# Changes to an antibody Fv against a Methanothrix DUF3892 protein

We began with an antibody Fv modelled against a DUF3892 domain-containing protein from Methanothrix, possibly a single domain of it. Its heavy chain (HC) did most of the gripping, with the light chain (LC) alongside. No experiment stood behind these structures or outcomes; all were predictions.

Target: MTTDLVIIAVNYNKIKKHIENVKGSGGLIFSRQEVVNLLKSGKKITTVQGAEVSIVNVHGIEYIRTDKNSIEEDNLGELPTF

Starting design: VH: EVQLVESGGGLVKPGGSLRLSCAASGFTFSDYDMHWVRQAPGKGLEWVSSILSGDGFKYYADSVKGRFTISRDNSGNSLFLQMNSLRVEDTAVYYCARETIISGGSVRYAVIDNWGQGTLVTVSS VL: QSVLTQTPSASGTPGQRVTISCSGSRSNSRLYSVYWFQQFPGAAPQLLIYRDDERLSGVPARFSGSKSDTSASLAISGLRSEDEAHYYCAAWDRGDVGMVFGGGTKVTVL

Here is the predicted structure of the unmutated complex.
């Protein structure tokens, strides 16, 4: 199994509590939108716990999630925050 | 100017305890992930522990896990390392280090950009 | 944990070019994001190079980094007596936030 990006930590927007950035293994930092763009380009993304990250569309708004639930928020599980 | 100043080092017997402190100034301490890195006399650098700025999540090298505890006091601009059950191989200069994010064109990277001057811990019978 | 192996020493006369190597010991085919630190005797390390070949602001252009999939190098051109120091390569551990350091290279100016 080949993974293009492993997310080890997340950074939330302080006011709205949505994901602003992620930290990938190897020290790379991606914005939420960059993660979405990587997923749309066909890249495989997991968390450090091994959960696969996907885009879930709810009422025309795209969210990134590991559980595929149609809930109106980003959710990559319980990751450390930076 | 970013400054990190370690203190609390000294001589201790095996099995003893010490608490190291790192006083931070010149930056918003609560926004930065922080690290402890040590260097045994005449030897190379060894990462010891990290604490994240968001939720305070903590990481430890296998060699210290269960014996050392990292913590931070954001209102007091301070980083700590509680060292219990000390061993001779823990003898080292202990450095406090700051992690920041640097942009390299369109890509961003985590880097350790500032170090304190270190505090010496000697574990000897 | 990954292990980074460095040449233990290197030397040159003033004006020469000295190259320090750093390689991973695991069967990982790639070294991602290699960092280089300079440490003078009695002092804390200082970052020179991040992301394989990017110089930190204020680092002289005679310091240059390069990387292949399995190894990294730091070159010091126009060697000066003030370049005598230990140099460490480093990389973030793939599984957590810990940094892995090489064993260090002592550069001696003859």
């Amino acid at each position: 199994m080949t993974t293009d990006l492993v997310i080890i930590a997340v950074n939330y927007n302080k006011i709205k509590k949505h994901i602003e950035n992620v930290k990938g293994s190897g020290g790379l930092i991606f914005s939420r939108q960059e993660v979405v763009n990587l997923l749309k380009s066909g890249k495989k993304i997991t968390t450090v716990q091994g959960a696969e990250v996907s885009i879930v569309n709810v009422h025309g708004i795209e969210y990134i999630r590991t559980d595929k639930n149609s809930i109106e928020e980003d959710n990559l599980g319980e990751l450390p925050t930076f | 100017e970013v400054q990190l100043v370690e203190s609390g080092g000294g001589l201790v017997k095996p099995g003893g305890s010490l608490r190291l402190s790192c006083a931070a100034s010149g930056f918003t301490f609560s926004d930065y992930d922080m690290h402890w890195v040590r260097q045994a006399p005449g030897k190379g650098l060894e990462w010891v522990s990290s604490i994240l700025s968001g939720d305070g999540f903590k990481y430890y090298a296998d060699s210290v896990k269960g014996r050392f505890t990292i913590s931070r006091d954001n209102s007091g601009n301070s980083l700590f390392l509680q060292m219990n059950s000390l061993r001779v191989e823990d003898t080292a200069v202990y450095y406090c280090a700051r992690e920041t994010i640097i942009s390299g064109g369109s890509v961003r990277y985590a880097v350790i950009d500032n170090w304190g001057q270190g505090t010496l811990v000697t574990v000897s019978s | 944990q990954s292990v980074l192996t460095q040449t233990p020493s290197a030397s040159g006369t003033p004006g020469q070019r000295v190259t320090i190597s750093c390689s991973g010991s695991r069967s990982n085919s790639r070294l991602y994001s290699v960092y280089w630190f300079q440490q003078f005797p009695g002092a804390a390390p200082q970052l020179l190079i991040y992301r394989d070949d990017e110089r930190l602001s204020g680092v002289p252009a005679r310091f240059s980094g390069s990387k292949s999939d399995t190894s990294a190098s730091l070159a010091i051109s126009g060697l000066r007596s003030e370049d005598e120091a230990h140099y460490y390569c480093a990389a973030w551990d793939r599984g957590d936030v810990g940094m892995v350091f090489g064993g260090g290279t002592k550069v001696t100016v003859l």

Numbering ran sequentially along each chain, and residues without HC or LC belonged to the target. In CDR-H3, HC R108 and HC A110 made backbone hydrogen bonds with the target's I29 and G27, and HC R108 also reached N21 and E34. HC D33 and HC E99 formed salt bridges with K23, and HC D31 with K14. CDR-H2 lay against P80 and T81, while LC W92 covered G26 and G27. This design was our first reference, the running best against which a variant was judged.

## HC F57M + HC R108F + LC W92H

HC F57M + HC R108F + LC W92H made predicted binding much weaker. The variant could not be placed reliably. Phenylalanine could not reproduce HC R108's salt bridge to E34, a plausible cost, but the rings resting on P80 and on G26 and G27 had been replaced too.

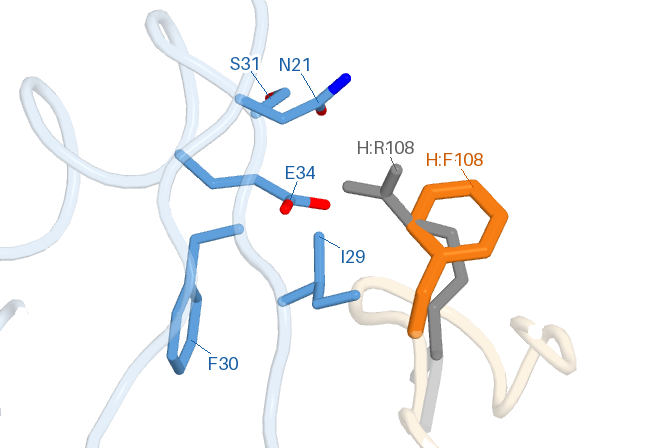
HC R108F near the target's N21, I29 and E34, with old side chains gray, new ones orange and target residues blue. Dashes in these pictures mark polar contacts in a single prediction; only those that persist from model to model count as bonds in the text.

## HC S53E + LC R94S + LC G95R

According to the prediction, HC S53E + LC R94S + LC G95R left the binder far worse at holding the target, with no dependable pose. The original residues had only brushed T81 and F82, S25, and V48, respectively, so their contacts did not explain it.

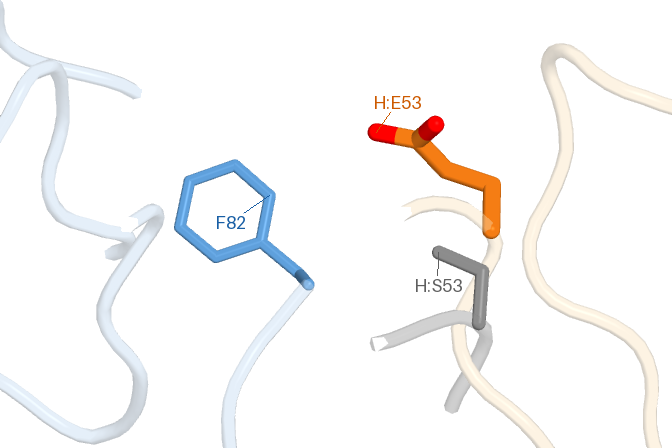
HC S53E beside the target's F82.

## HC F57H + HC V107I + LC D96S

The HC F57H + HC V107I + LC D96S variant showed improved predicted binding and became the reference. Histidine kept a flat ring against P80, while the other positions still only grazed L28 and I8. LC Y32 newly settled against S25, but no single change could be credited.

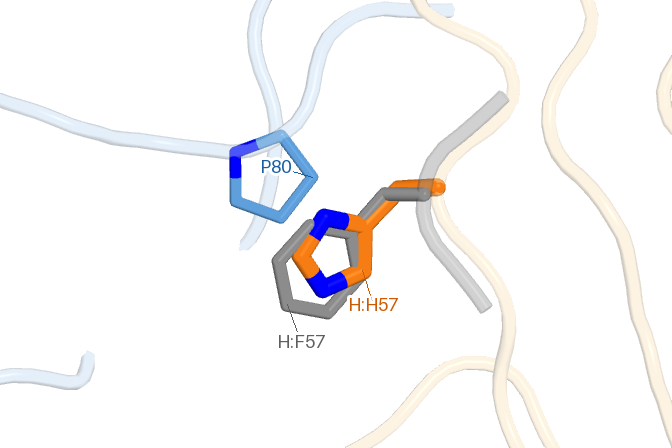
HC F57H beside the target's P80.

## HC E99V + HC R108M + LC S96D

For HC E99V + HC R108M + LC S96D, the computed verdict was strongly unfavorable. Valine lost the salt bridge to K23. Methionine kept its hold on I29 but lost the bridge to E34. LC D96 still grazed I8, and LC Y32 left S25. New nonpolar contacts with F30 and F82 apparently could not replace the charge pairs.

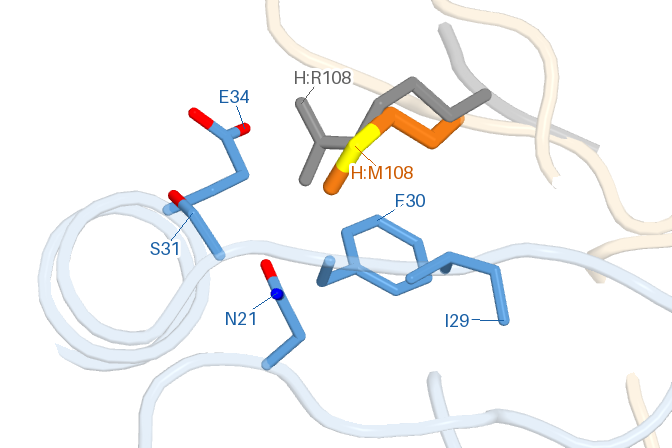
HC R108M near the target's N21, I29 and E34.

## HC D33Y + HC D55Y + HC Y59R

HC D33Y + HC D55Y + HC Y59R gave what was probably a much worse binder, and the model found no trustworthy placement. Tyrosines replaced an acidic partner of K23 and the compact residue hydrogen-bonded to T81, either a plausible loss. HC Y59 had only skimmed I8 and P80.

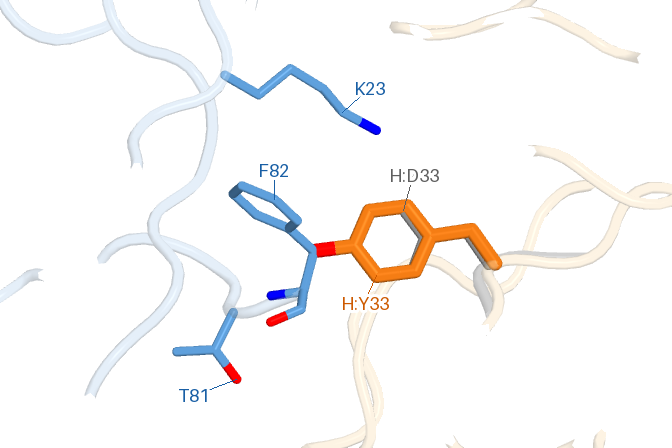
HC D33Y, laid onto the earlier pose, with the target's K23, T81 and F82.

## HC D55N + HC E99D + HC A110Y

Adding HC D55N + HC E99D + HC A110Y was expected to weaken binding greatly. The shorter acid still reached K23, and tyrosine spread over K23 and G27 through I29. However, asparagine lost the backbone-to-backbone bond with T81, and LC Y32 left S25. The tyrosine's extra contact may have come with crowding.

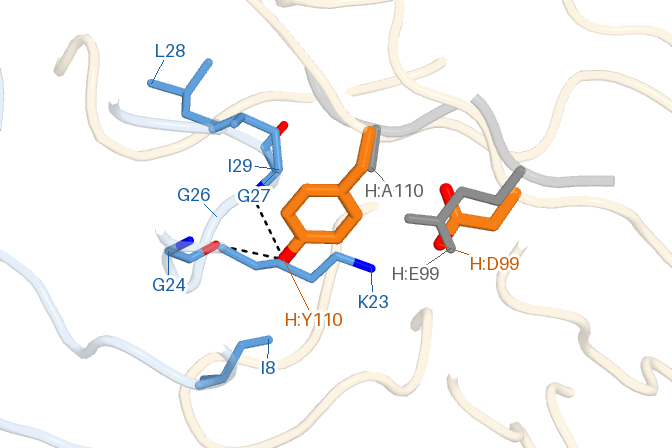
HC A110Y and HC E99D near the target's K23 and G27 through I29.

## HC L52Y + HC G54Y + LC Y32P

HC L52Y + HC G54Y + LC Y32P made modelled binding far weaker and left the pose uncertain. Large rings replaced the leucine against P80 and T81 and the glycine bonded to T81's backbone, perhaps overfilling that space. Proline also lacked the hydroxyl LC Y32 could offer S25.

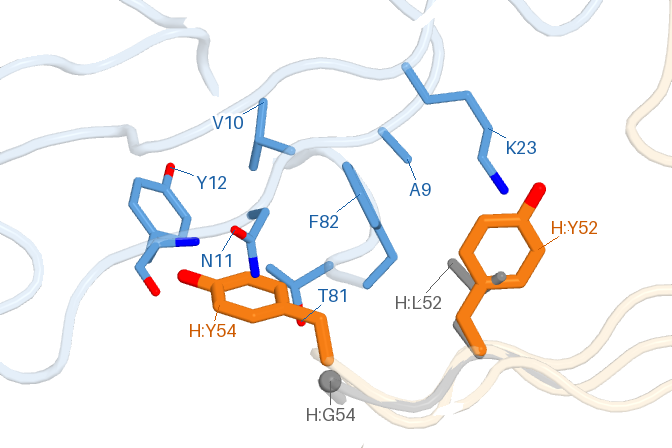
HC L52Y and HC G54Y, laid onto the earlier pose, near the target's A9, T81 and F82.

## HC S53D + HC S106I + HC A110W

By prediction, HC S53D + HC S106I + HC A110W made the binder much poorer at holding the target. Aspartate and isoleucine only brushed F82 and E34. Tryptophan, like tyrosine before it, extended alanine's G27 contact across K23, L28 and I29, while HC G54 lost its backbone bond to T81. Again, extra bulk may have unsettled the fit.

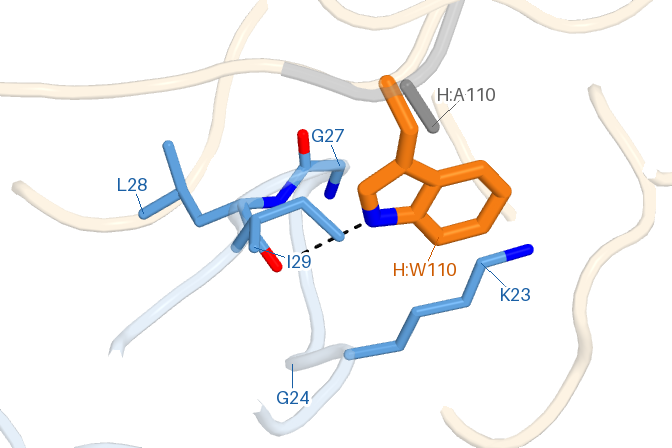
HC A110W with the target's K23, G24 and G27 through I29.

## HC G54P + LC R94S + LC V97I

The HC G54P + LC R94S + LC V97I variant showed sharply reduced predicted binding, without a reliable pose. Proline, rigid and lacking an amide hydrogen, may have disrupted the backbone pairing with T81. The LC positions had been marginal, near S25 and near I8 and K23.

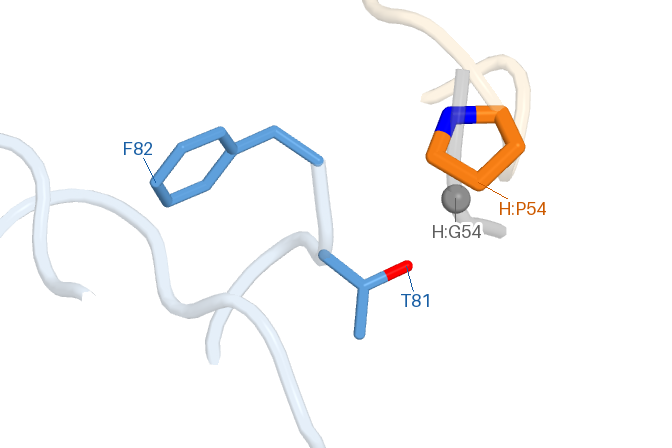
HC G54P beside the target's T81 and F82.

## HC L52F + HC S106P + LC D93L

The prediction for HC L52F + HC S106P + LC D93L was heavily unfavorable, and the docking was uncertain. Only HC L52 had made firm contact, with P80 and T81; the others had skimmed E34 and G26. A ring might have fitted poorly there, or proline might have bent CDR-H3.

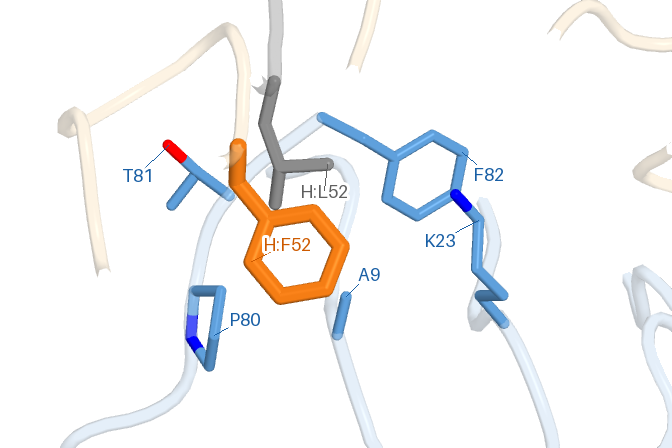
HC L52F near the target's A9, P80 and T81.

## HC L52I + HC Y59G + LC G95L

HC L52I + HC Y59G + LC G95L was predicted to be a far worse binder, with no convincing placement. Isoleucine moved the branch point of the side chain facing P80 and T81, so shape may have mattered. Glycine removed a ring near I8 and P80, and leucine added bulk near V48.

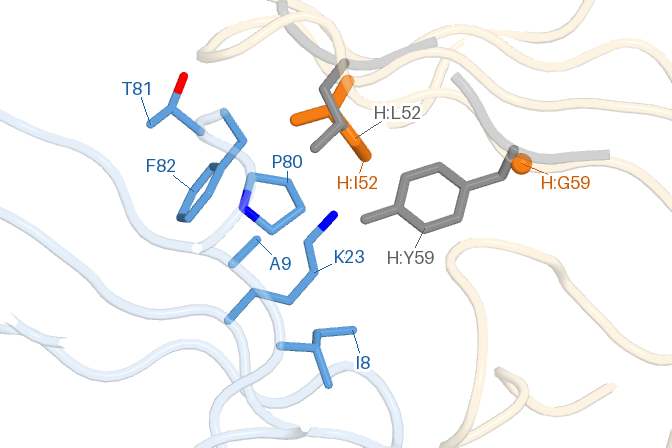
HC L52I and HC Y59G, laid onto the earlier pose, near the target's I8, P80 and T81.

## HC H57V + LC Y32H + LC R94L

With HC H57V + LC Y32H + LC R94L, binding was expected to be much weaker, and no pose was dependable. Valine removed the ring against P80, while histidine shortened the side chain that had hydrogen-bonded to S25 and rested on G26. Either could have mattered; LC R94 had merely grazed S25.

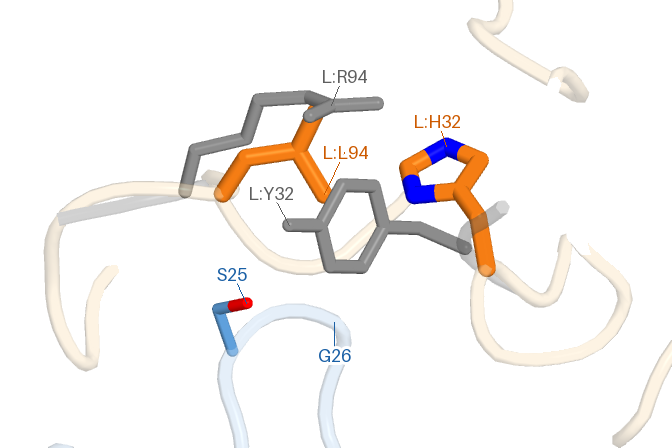
LC Y32H and LC R94L beside the target's S25 and G26.

## LC S33N + LC D93H + LC R94F

LC S33N + LC D93H + LC R94F made predicted binding stronger, giving a new reference. All had been at the fringe of the site. Asparagine now hydrogen-bonded to G26's backbone, phenylalanine lay against V6 and S25, and histidine made no lasting contact. An amide suited to exposed backbone and a ring suited to valine plausibly shared the gain.

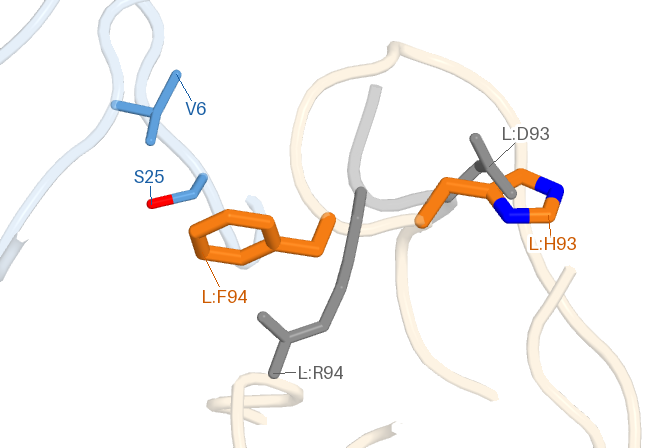
LC R94F and LC D93H with the target's V6 and S25.

## HC S106G + HC Y109Q + LC G95Y

According to the model, HC S106G + HC Y109Q + LC G95Y made the binder better at holding the target, and it became the reference. Glutamine traded tyrosine's contact with L28 for hydrogen bonds to the backbone of G26 and G27. LC Y95 reached V6, while glycine gave up a faint touch on E34. The new contacts apparently outweighed LC Y32's lost packing against S25 and G26.

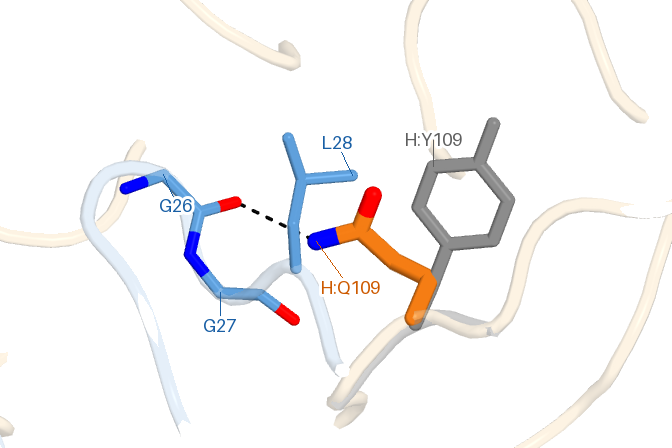
HC Y109Q beside the target's G26, G27 and L28.

## HC E99L + LC N33D + LC Y95D

The HC E99L + LC N33D + LC Y95D variant showed greatly reduced computed binding and could not be placed with confidence. Leucine could not pair with K23, aspartate lacked asparagine's hydrogen-bond donor beside G26, and a charge replaced the ring against V6. Each plausibly contributed.

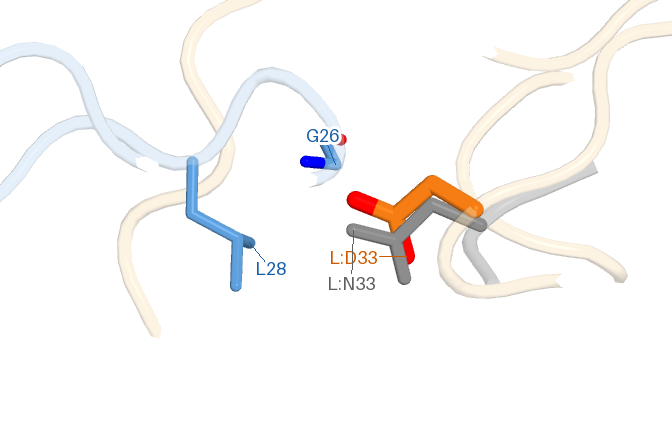
LC N33D, laid onto the earlier pose, with the target's G26 and L28.

## HC Y59F + HC R108Y + HC Q109Y

HC Y59F + HC R108Y + HC Q109Y drew a strongly unfavorable prediction. Phenylalanine gained contact with P80. HC Y108 held I29 but lost the links to N21 and E34, and HC Y109 returned to L28, giving up the bonds to G26 and G27. Aromatic packing seemed a poor substitute for those polar interactions.

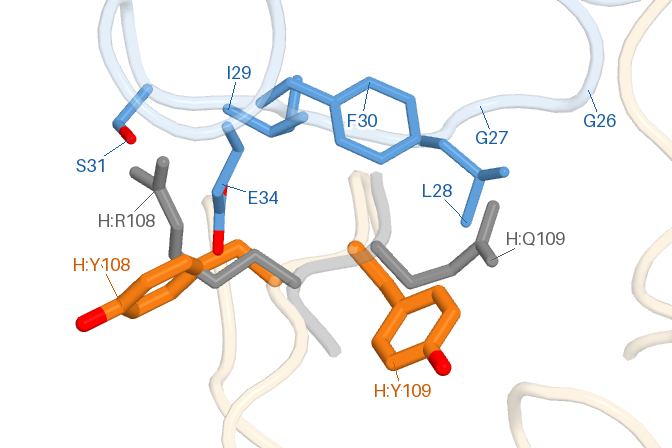
HC R108Y and HC Q109Y along the target's G26 through S31 and E34.

## HC D55S + HC G104S + LC W92P

HC D55S + HC G104S + LC W92P gave what was probably a worse binder. HC S55 preserved the contacts with P80 and T81, and HC 104 stayed clear of the target. Proline kept G26 but lost G27. Although LC F94 gained a backbone bond to G26, HC Q109 lost its hydrogen bonds and HC A110 its packing on G27, suggesting tryptophan had supported this region.

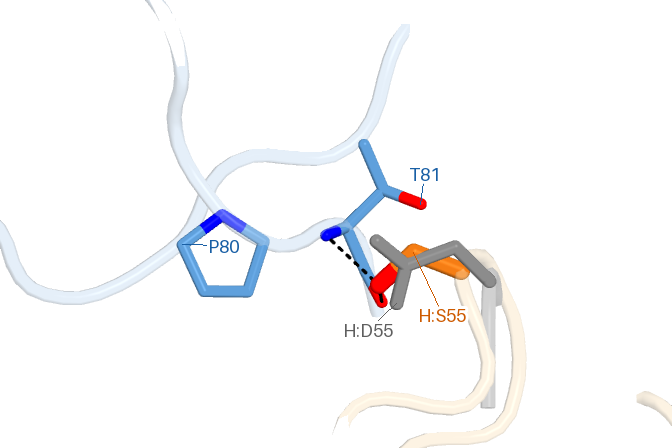
HC D55S beside the target's P80 and T81.

## HC L52F + HC G54T + HC Y59M

Adding HC L52F + HC G54T + HC Y59M was predicted to weaken binding greatly. Phenylalanine kept P80 but exchanged T81 for A9, threonine bonded to F82's backbone, and methionine lost touch with the target. Both HC 54 and HC D55 lost their backbone-to-backbone bonds with T81, a likely cost despite new contacts elsewhere.

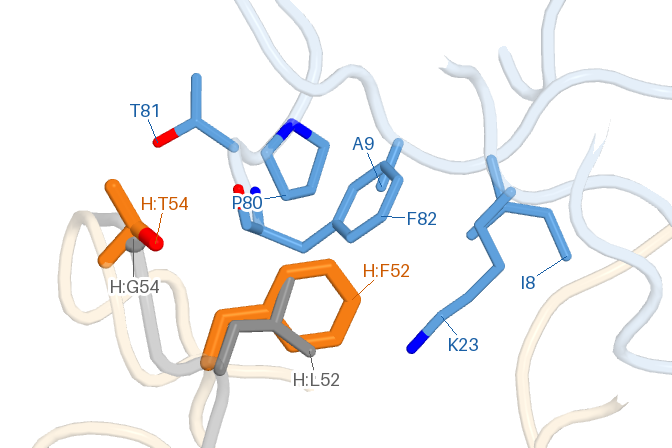
HC L52F and HC G54T near the target's A9 and P80 through F82.

## The resulting design and the target's preferences

The best design carried HC F57H + HC S106G + HC V107I + HC Y109Q + LC S33N + LC D93H + LC R94F + LC G95Y + LC D96S. Its predicted binding was far better than the start's, with a confidently modelled interface.

Final design: VH: EVQLVESGGGLVKPGGSLRLSCAASGFTFSDYDMHWVRQAPGKGLEWVSSILSGDGHKYYADSVKGRFTISRDNSGNSLFLQMNSLRVEDTAVYYCARETIISGGGIRQAVIDNWGQGTLVTVSS VL: QSVLTQTPSASGTPGQRVTISCSGSRSNSRLYNVYWFQQFPGAAPQLLIYRDDERLSGVPARFSGSKSDTSASLAISGLRSEDEAHYYCAAWHFYSVGMVFGGGTKVTVL

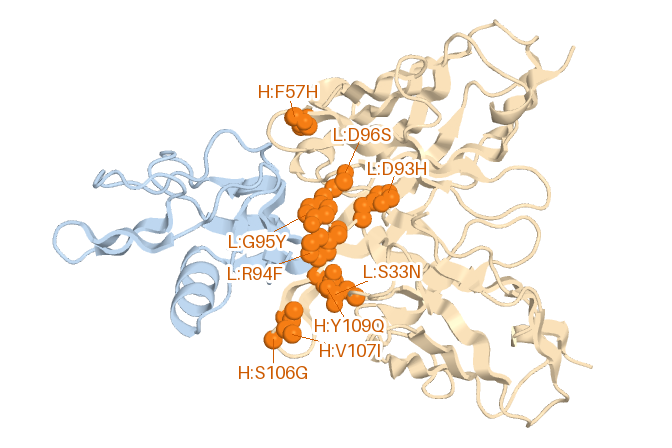
The whole final complex, target pale blue and binder pale orange, with changed side chains as orange spheres.

So what did this target want? Because changes came in groups, each preference remained an inference. The predictions favored complementary charges: acids at HC 33 and HC 99 for K23, and arginine at HC 108 for E34 and N21. They favored backbone pairing with I29 and G27, with a small alanine at HC 110. Along P80 and T81, they favored leucine at HC 52, glycine at HC 54, a compact polar residue at HC 55 and a ring such as histidine at HC 57.

Around G26 and G27, the predictions favored amides at HC 109 and LC 33, beside tryptophan at LC 92. At V6, they favored aromatic rings from LC 94 and LC 95. They argued against removing the salt bridges, disturbing the backbone pairing with T81, or putting large rings at HC 52, HC 54 or HC 110, even where those rings touched more of the target.